An exposed β-strand poses a double chemical problem: its backbone needs hydrogen-bond partners, while the side chains around it need a surface of matching shape and polarity. The site on methyltransferase-like protein 5 from Brassicaceae offered such a strand, flanked by helices bearing methionines and other nonpolar groups, with charged residues at the margins. The binder was a 63-residue minibinder. All structures and binding outcomes here were predicted by computer, and none was measured.

Target sequence: MKLKQLEGLLGDLEQFSNPKVEFEQYPTGPHIASRMLFTAENSYGDITDKVVADFGCGCGTLSAAAALLDAASVIGFDIDPESLETATLNAEELEVEIDFVQCDITKLELKGLIVDTVVMNPPFGTRKKGADMEFLSAAMKVASKAVYSLHKTSTREGGFA

Starting binder sequence: QEEIEIVVIMRRSDDGDLGIFLLPEGEDPDNAKPKGKYSVEEILENFEEIIEELIELDEEENQ

In the starting model, the binder's first strand paired with the target's backbone from K145 to T155, and a binder helix lay against target M133, L136 and M140. Each design was made from, and compared with, the best one so far, called the working design. All changes were to the binder.

## Design 1

M10L+F21R+P29I was predicted to strengthen binding and became the working design. On the first strand, leucine 10 kept methionine's backbone pairing and its packing on target M140 and V147, though it lost L136. On the second strand, arginine 21 hydrogen-bonded to target Y44, which phenylalanine had only grazed. In the loop, isoleucine 29 reached target F38 as well as T39. The added polar and nonpolar contacts could both have helped, but no change was tested alone.

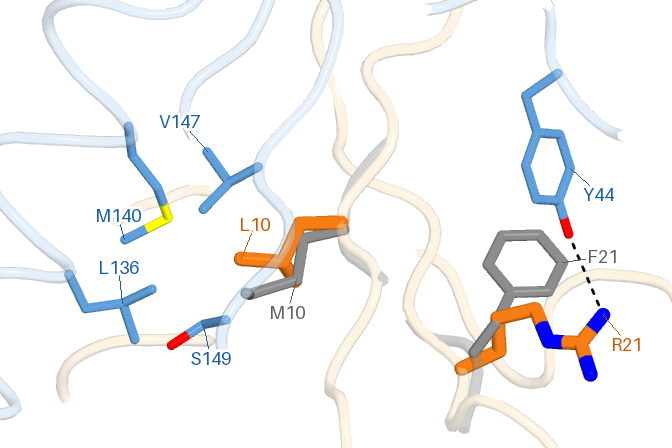
M10L and F21R near target Y44, L136, M140 and V147, with old side chains gray, new ones orange and target residues blue. In every panel, a dashed line is a polar contact in that particular model; only those that persist from model to model count as bonds in the text.

## Design 2

E2N+R21K+E52D came out level in the prediction and was set aside. Asparagine 2 kept the backbone bond to target T155, lysine 21 lost arginine's hydrogen bond to target Y44, and helix position 52 had no steady contact either way. The bond to Y44 therefore seemed dispensable.

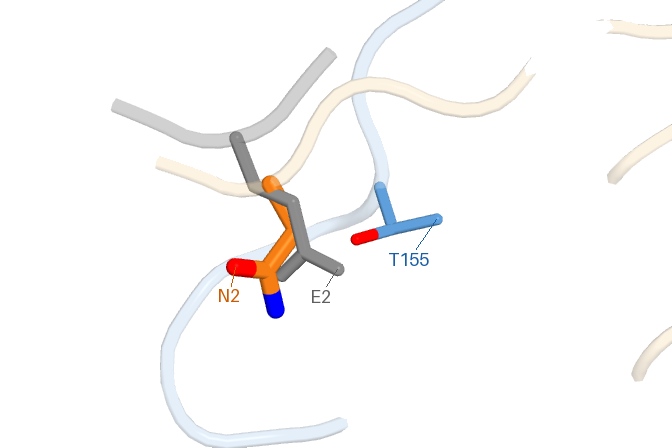
E2N beside target T155.

## Design 3

I6A+E27V was predicted to be harmless but no improvement, and was not kept. Alanine 6 gave up isoleucine's packing on target H151 while preserving the backbone bond to it. Loop residue 27 gained a backbone bond to target R35 as binder G26 lost one. Strand pairing may have mattered more than bulk at position 6.

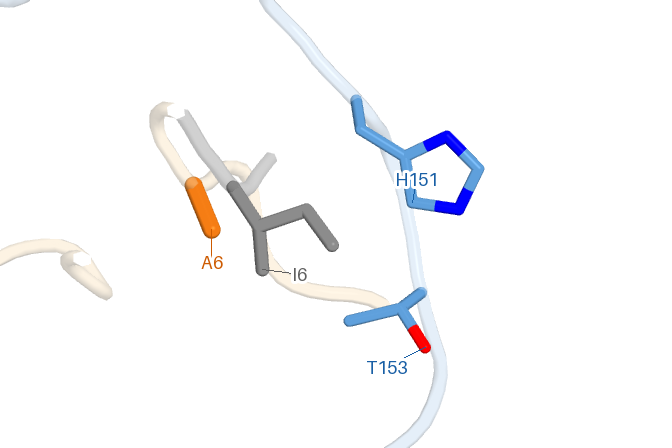
I6A beside target H151 and T153.

## Design 4

E27A+I29A was computed to be neutral, leaving the working design in place. Position 27 made no steady contact before or after. Alanine 29 lost the packing on target F38 and T39 and only brushed S43, suggesting that a large side chain was not needed in this part of the loop.

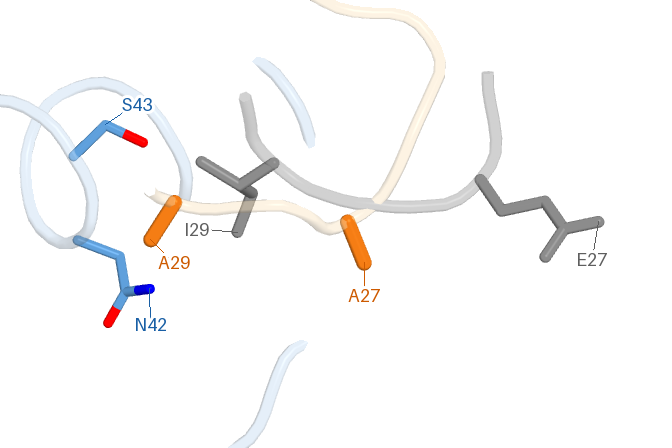
I29A and E27A with target N42 and S43, the old binder laid onto the new pose.

## Design 5

R11E+P24Q+D28E was predicted to be tolerated, without gain, and was dropped. Glutamate 11 replaced a salt bridge to target D46 with a like-charge approach and lost the packing on target Y44. In the loop, glutamine 24 lost proline's backbone bond to target R35, and glutamate 28 barely met Y44. Binder L10 regained contact with target L136. Either that compensated, or the salt bridge was worth little, as is common where water screens charges.

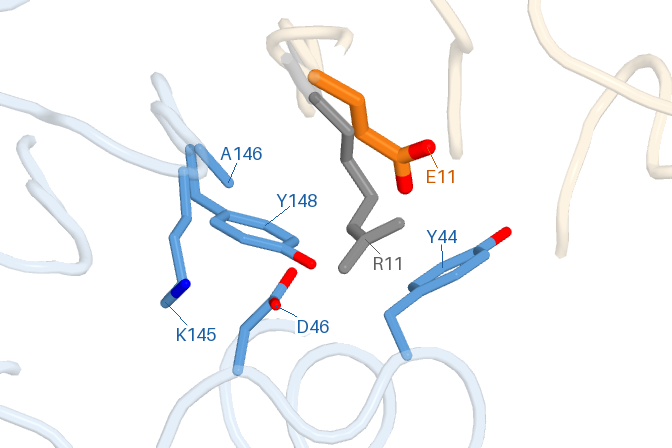
R11E among target Y44, D46, K145, A146 and Y148.

## Design 6

V7I+I43V left predicted binding about the same and was not adopted. The longer strand residue 7 added target R35 to its contacts with I32 and M36, while the shorter helix residue 43 withdrew from target M140. A gain and a loss may have cancelled, or neither may have mattered much.

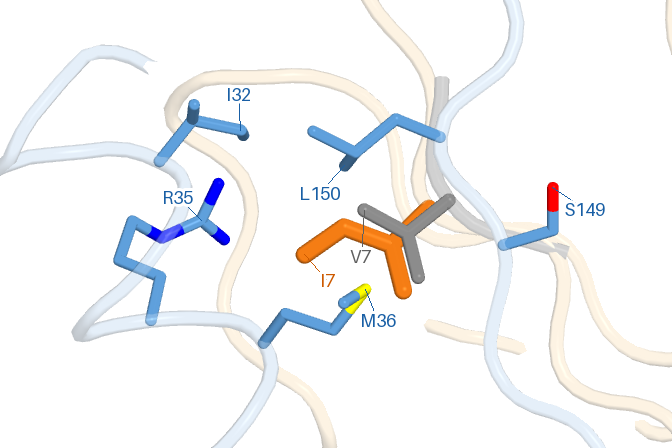
V7I near target I32, R35, M36, S149 and L150.

## Design 7

Q1S+E27Q came out ahead in the prediction and became the working design. Serine 1 only skimmed target S154, and position 27 still had no steady partner. Elsewhere, binder E48 no longer sat close to the like charge of target D132. Less repulsion might have helped, but the changed residues' own contacts did not explain the gain.

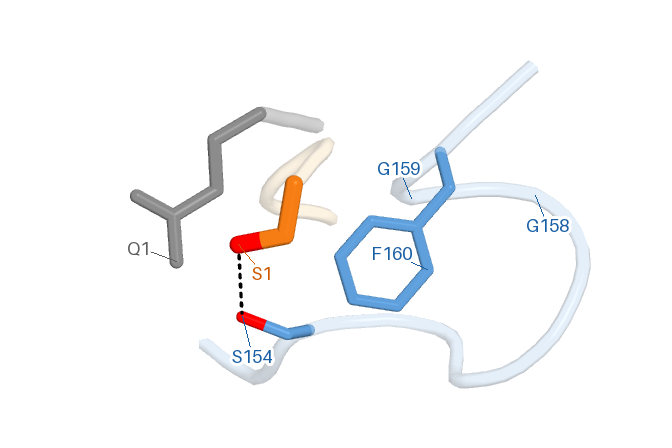
Q1S near target S154, G158, G159 and F160.

## Design 8

E5L was predicted to weaken binding and was discarded. Leucine packed on target L150 and K152 just as glutamate had, but could not complement the lysine's positive charge. Glutamate had formed a salt bridge there in the starting model, though not in the working design, so an electrostatic cause was only plausible. Binder L44 also lost target L136, and binder E48 again approached target D132.

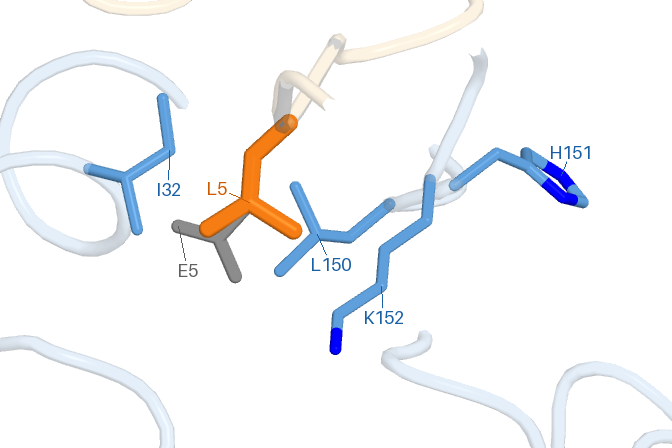
E5L near target I32, L150, H151 and K152.

## Design 9

R11N+F47L was predicted to be severely damaging and was rejected. Asparagine 11 lost the salt bridge to target D46 and the packing on target Y44. On the helix, leucine 47 held only target M133, where phenylalanine had also covered L136 and H151. Since design 5 had tolerated losing the same arginine contacts, the missing aromatic ring was the likelier cause, although it was not isolated.

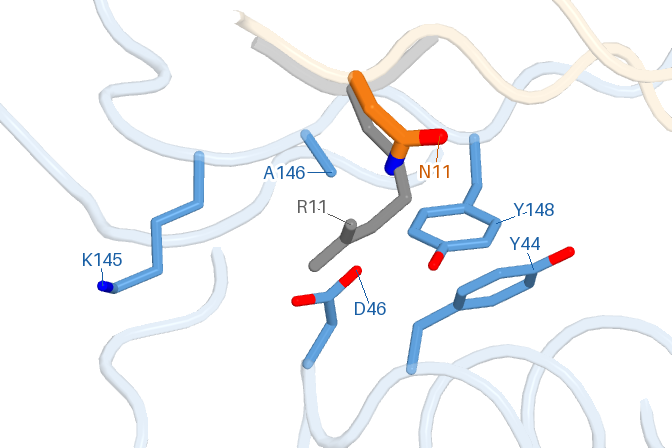
R11N among target Y44, D46, K145, A146 and Y148.

## Design 10

V40A was computed to be favorable and was carried into the working design. This helix position packed on target M140 both before and after. A smaller side chain may have let the helix settle more easily against the methionine, but the contacts showed no difference that accounted for the gain.

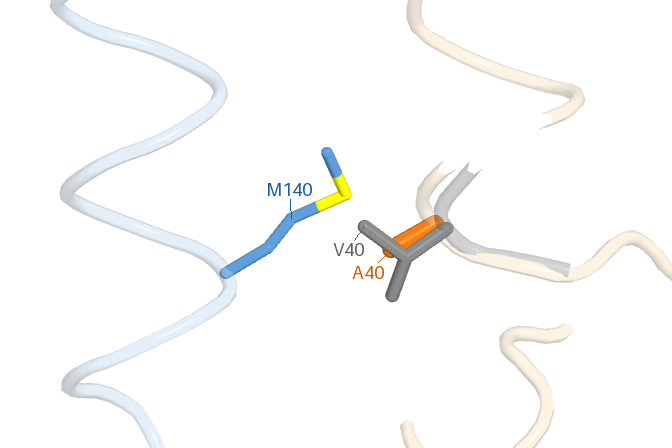
V40A beside target M140.

## Design 11

E2R+I4M+E5L came out behind in the prediction and was not kept. Arginine 2 retained the backbone pairing with target T155 but lost a further hydrogen bond to it. Methionine 4 preserved isoleucine's contacts with target T153 and T155. Leucine 5 touched target K152 but no longer L150, and a new salt bridge from binder E3 to K152 did not rescue the design.

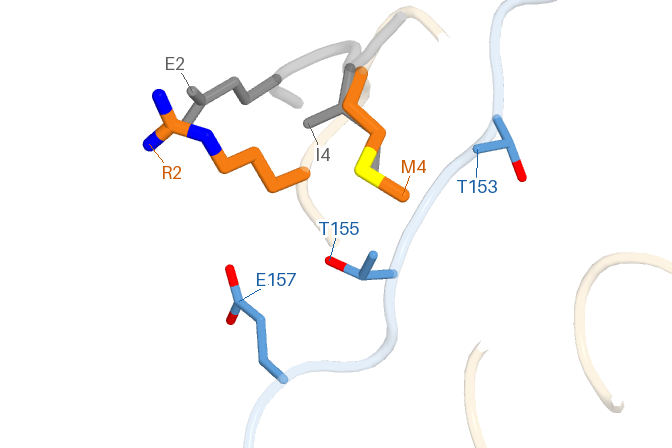
I4M and E2R near target T153, T155 and E157.

## Design 12

I6V+V7I was computed to be unfavorable and was set aside. Valine 6 kept its pairing and packing with target H151, and isoleucine 7 again added target R35. Elsewhere, binder A32 lost its backbone bond to target Y44, and binder E48 neared target D132. V7I had been tolerated in design 6, and the two strand residues' own contacts gave no clear reason for the decline.

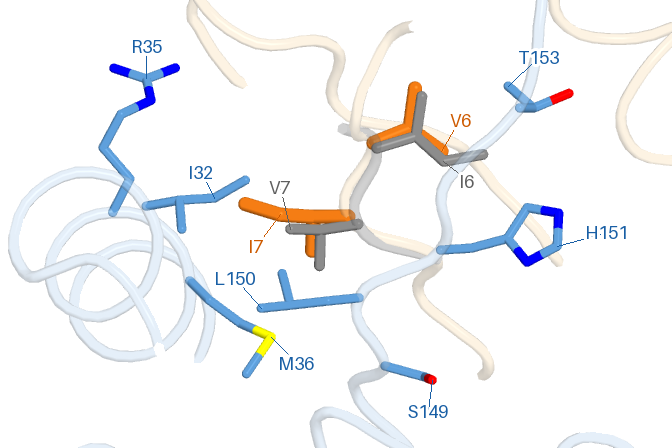
V7I and I6V near target I32, R35, M36, H151 and T153.

## Design 13

E2R+I4M was predicted to be harmless, with no advantage, and the working design stood. Both residues kept their backbone pairing, to target T155 and T153 respectively, although methionine no longer packed on T155. This was design 11 without E5L, so the comparison pointed to leucine 5 as the liability there.

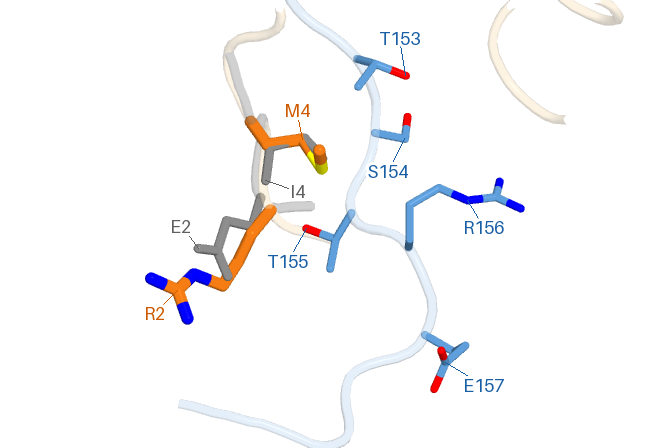
I4M and E2R along target T153 to E157.

## Design 14

I4L+L10W+R12I was predicted to weaken binding greatly and was rejected. The complex could not be modelled with confidence, so the new contacts were unknown. All three changes lay on the pairing strand. Tryptophan may have been too large for leucine's place against target M140 and V147, and isoleucine lacked the side-chain donors that let arginine bond to the backbone of target M140 and A143. Blame could not be assigned to one change.

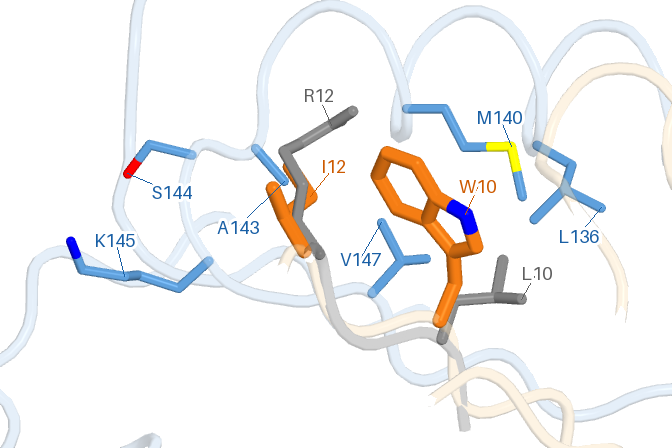
L10W and R12I near target L136, M140, A143, K145 and V147.

## Design 15

E2D+P24L+E25M was predicted to be harmful and was dropped. Aspartate 2 lost its hydrogen bonds to target T155. In the loop, positions 24 and 25 lost touch with target R35, as did binder L23. Because design 5 had tolerated similar losses at R35, fraying at the end of the paired strand was a reasonable, unproven explanation.

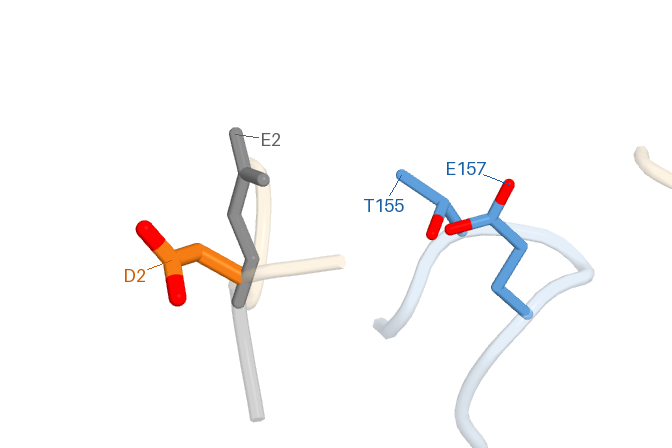
E2D near target T155 and E157.

## Design 16

I6H+V7L+I43L came out behind in the prediction and was not adopted. Histidine 6 traded packing on target H151 for a hydrogen bond to T153. Leucine 7 kept target M36 but shifted from I32 toward T39 and Y148, while leucine 43 still met target M140. Replacing two β-branched residues, which favor strands, may have cost more than the new bond returned.

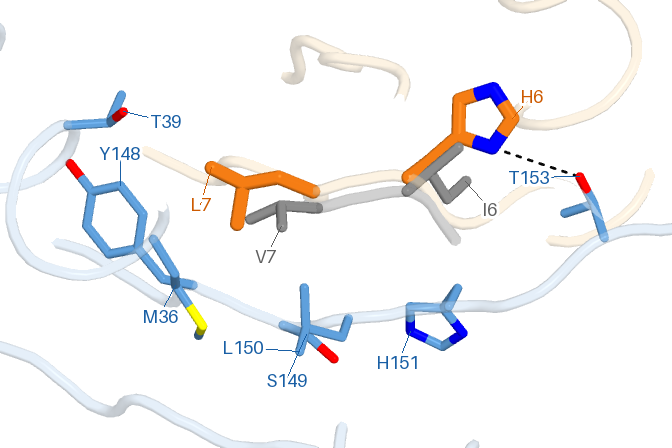
V7L and I6H near target M36, T39, Y148, H151 and T153.

## Design 17

E5L+I6V+L18F was computed to be neutral and was not carried forward. Leucine 5 kept the contacts with target L150 and K152, valine 6 packed on target T153 as well as H151, and phenylalanine 18, on the second strand, took over leucine's contact with target M140. The other changes may have offset the earlier cost of E5L, but neither was tested alone.

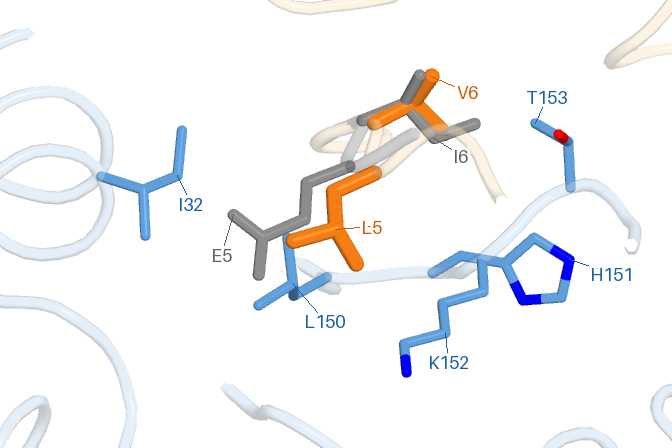
I6V and E5L near target I32, L150, H151, K152 and T153.

## Design 18

R21E+I29L was computed to be strongly unfavorable and was discarded. Glutamate 21 hydrogen-bonded to target Y44, which arginine by then only grazed, and position 29 stayed in light contact with target T39 and S43. Binder E2 and A32 each lost a hydrogen bond, to target T155 and Y44. With lysine tolerated earlier, reversing the charge at 21 in an already acidic binder was suspect, but the contacts did not explain so large a drop.

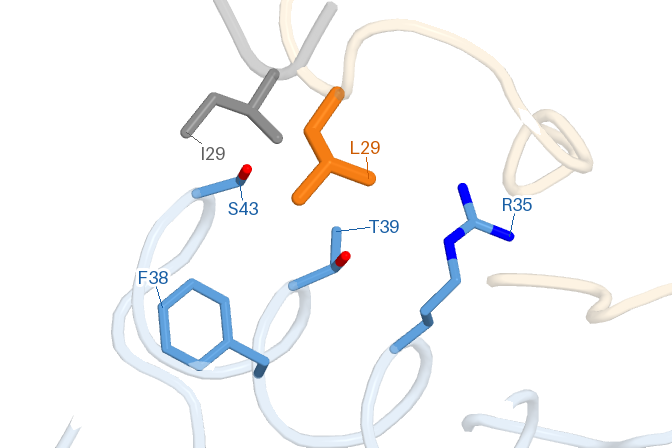
I29L near target R35, F38, T39 and S43.

## Design 19

I6H+A32V+I43W was predicted to be very harmful and was rejected. Histidine 6 kept only its backbone bond to target H151. In the loop, valine 32 lost alanine's hydrogen bond and packing with target Y44. Tryptophan 43 made just glancing contact with target L136 and M140, and binder L10 lost M140 too. The added bulk may have pushed the surfaces apart, though the changes were not separated.

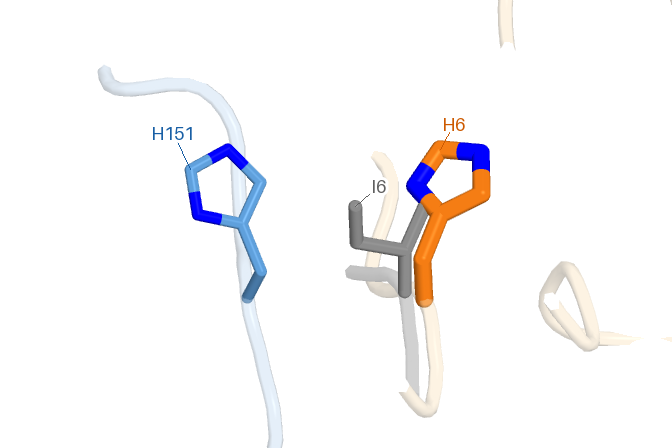
I6H beside target H151.

## The final design

The best design overall was design 10, which carried Q1S+M10L+F21R+E27Q+P29I+V40A. It came out far ahead of the start in the prediction, with a confidently modelled interface.

Final binder sequence: SEEIEIVVILRRSDDGDLGIRLLPEGQDIDNAKPKGKYSAEEILENFEEIIEELIELDEEENQ

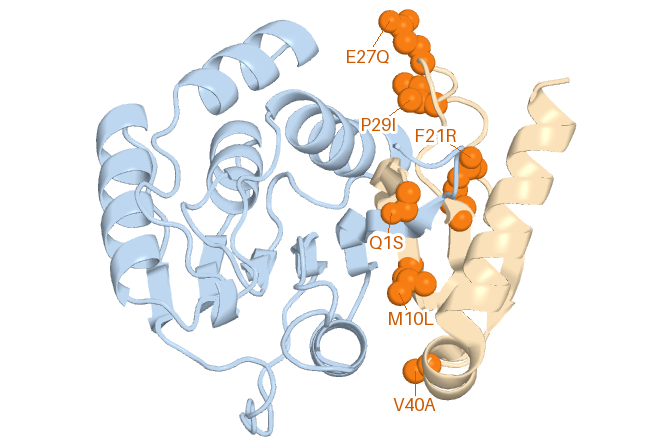
The whole final complex, with the target pale blue, the binder pale orange and side chains that differ from the start as orange spheres.

## What this target wants

The predictions favored a binder strand paired through positions 2, 4, 6, 8, 10 and 12 with the target's backbone from T155 back to K145. Nonpolar side chains lined it: binder I6 against target H151, V7 against I32 and M36, I9 against Y44 and Y148, and L10 against M140 and V147. Glutamate was preferred to leucine at position 5, beside target K152, and the favored designs kept R12 to bond with the target's backbone.

Around target M133, L136 and M140, the predictions favored a close-fitting nonpolar face made of binder L18, A40, I43, L44 and the aromatic F47. Only the preference for alanine over valine at 40 was shown by a single change. Small A32 sat against target Y44, while positions 11, 27 and 29 appeared more forgiving.

The predictions argued against designs with tryptophan at 10 or 43, histidine at 6, aspartate at 2, isoleucine at 12, glutamate at 21, valine at 32 or leucine at 47. Each was tried only alongside other changes, so these remained cautions rather than established causes.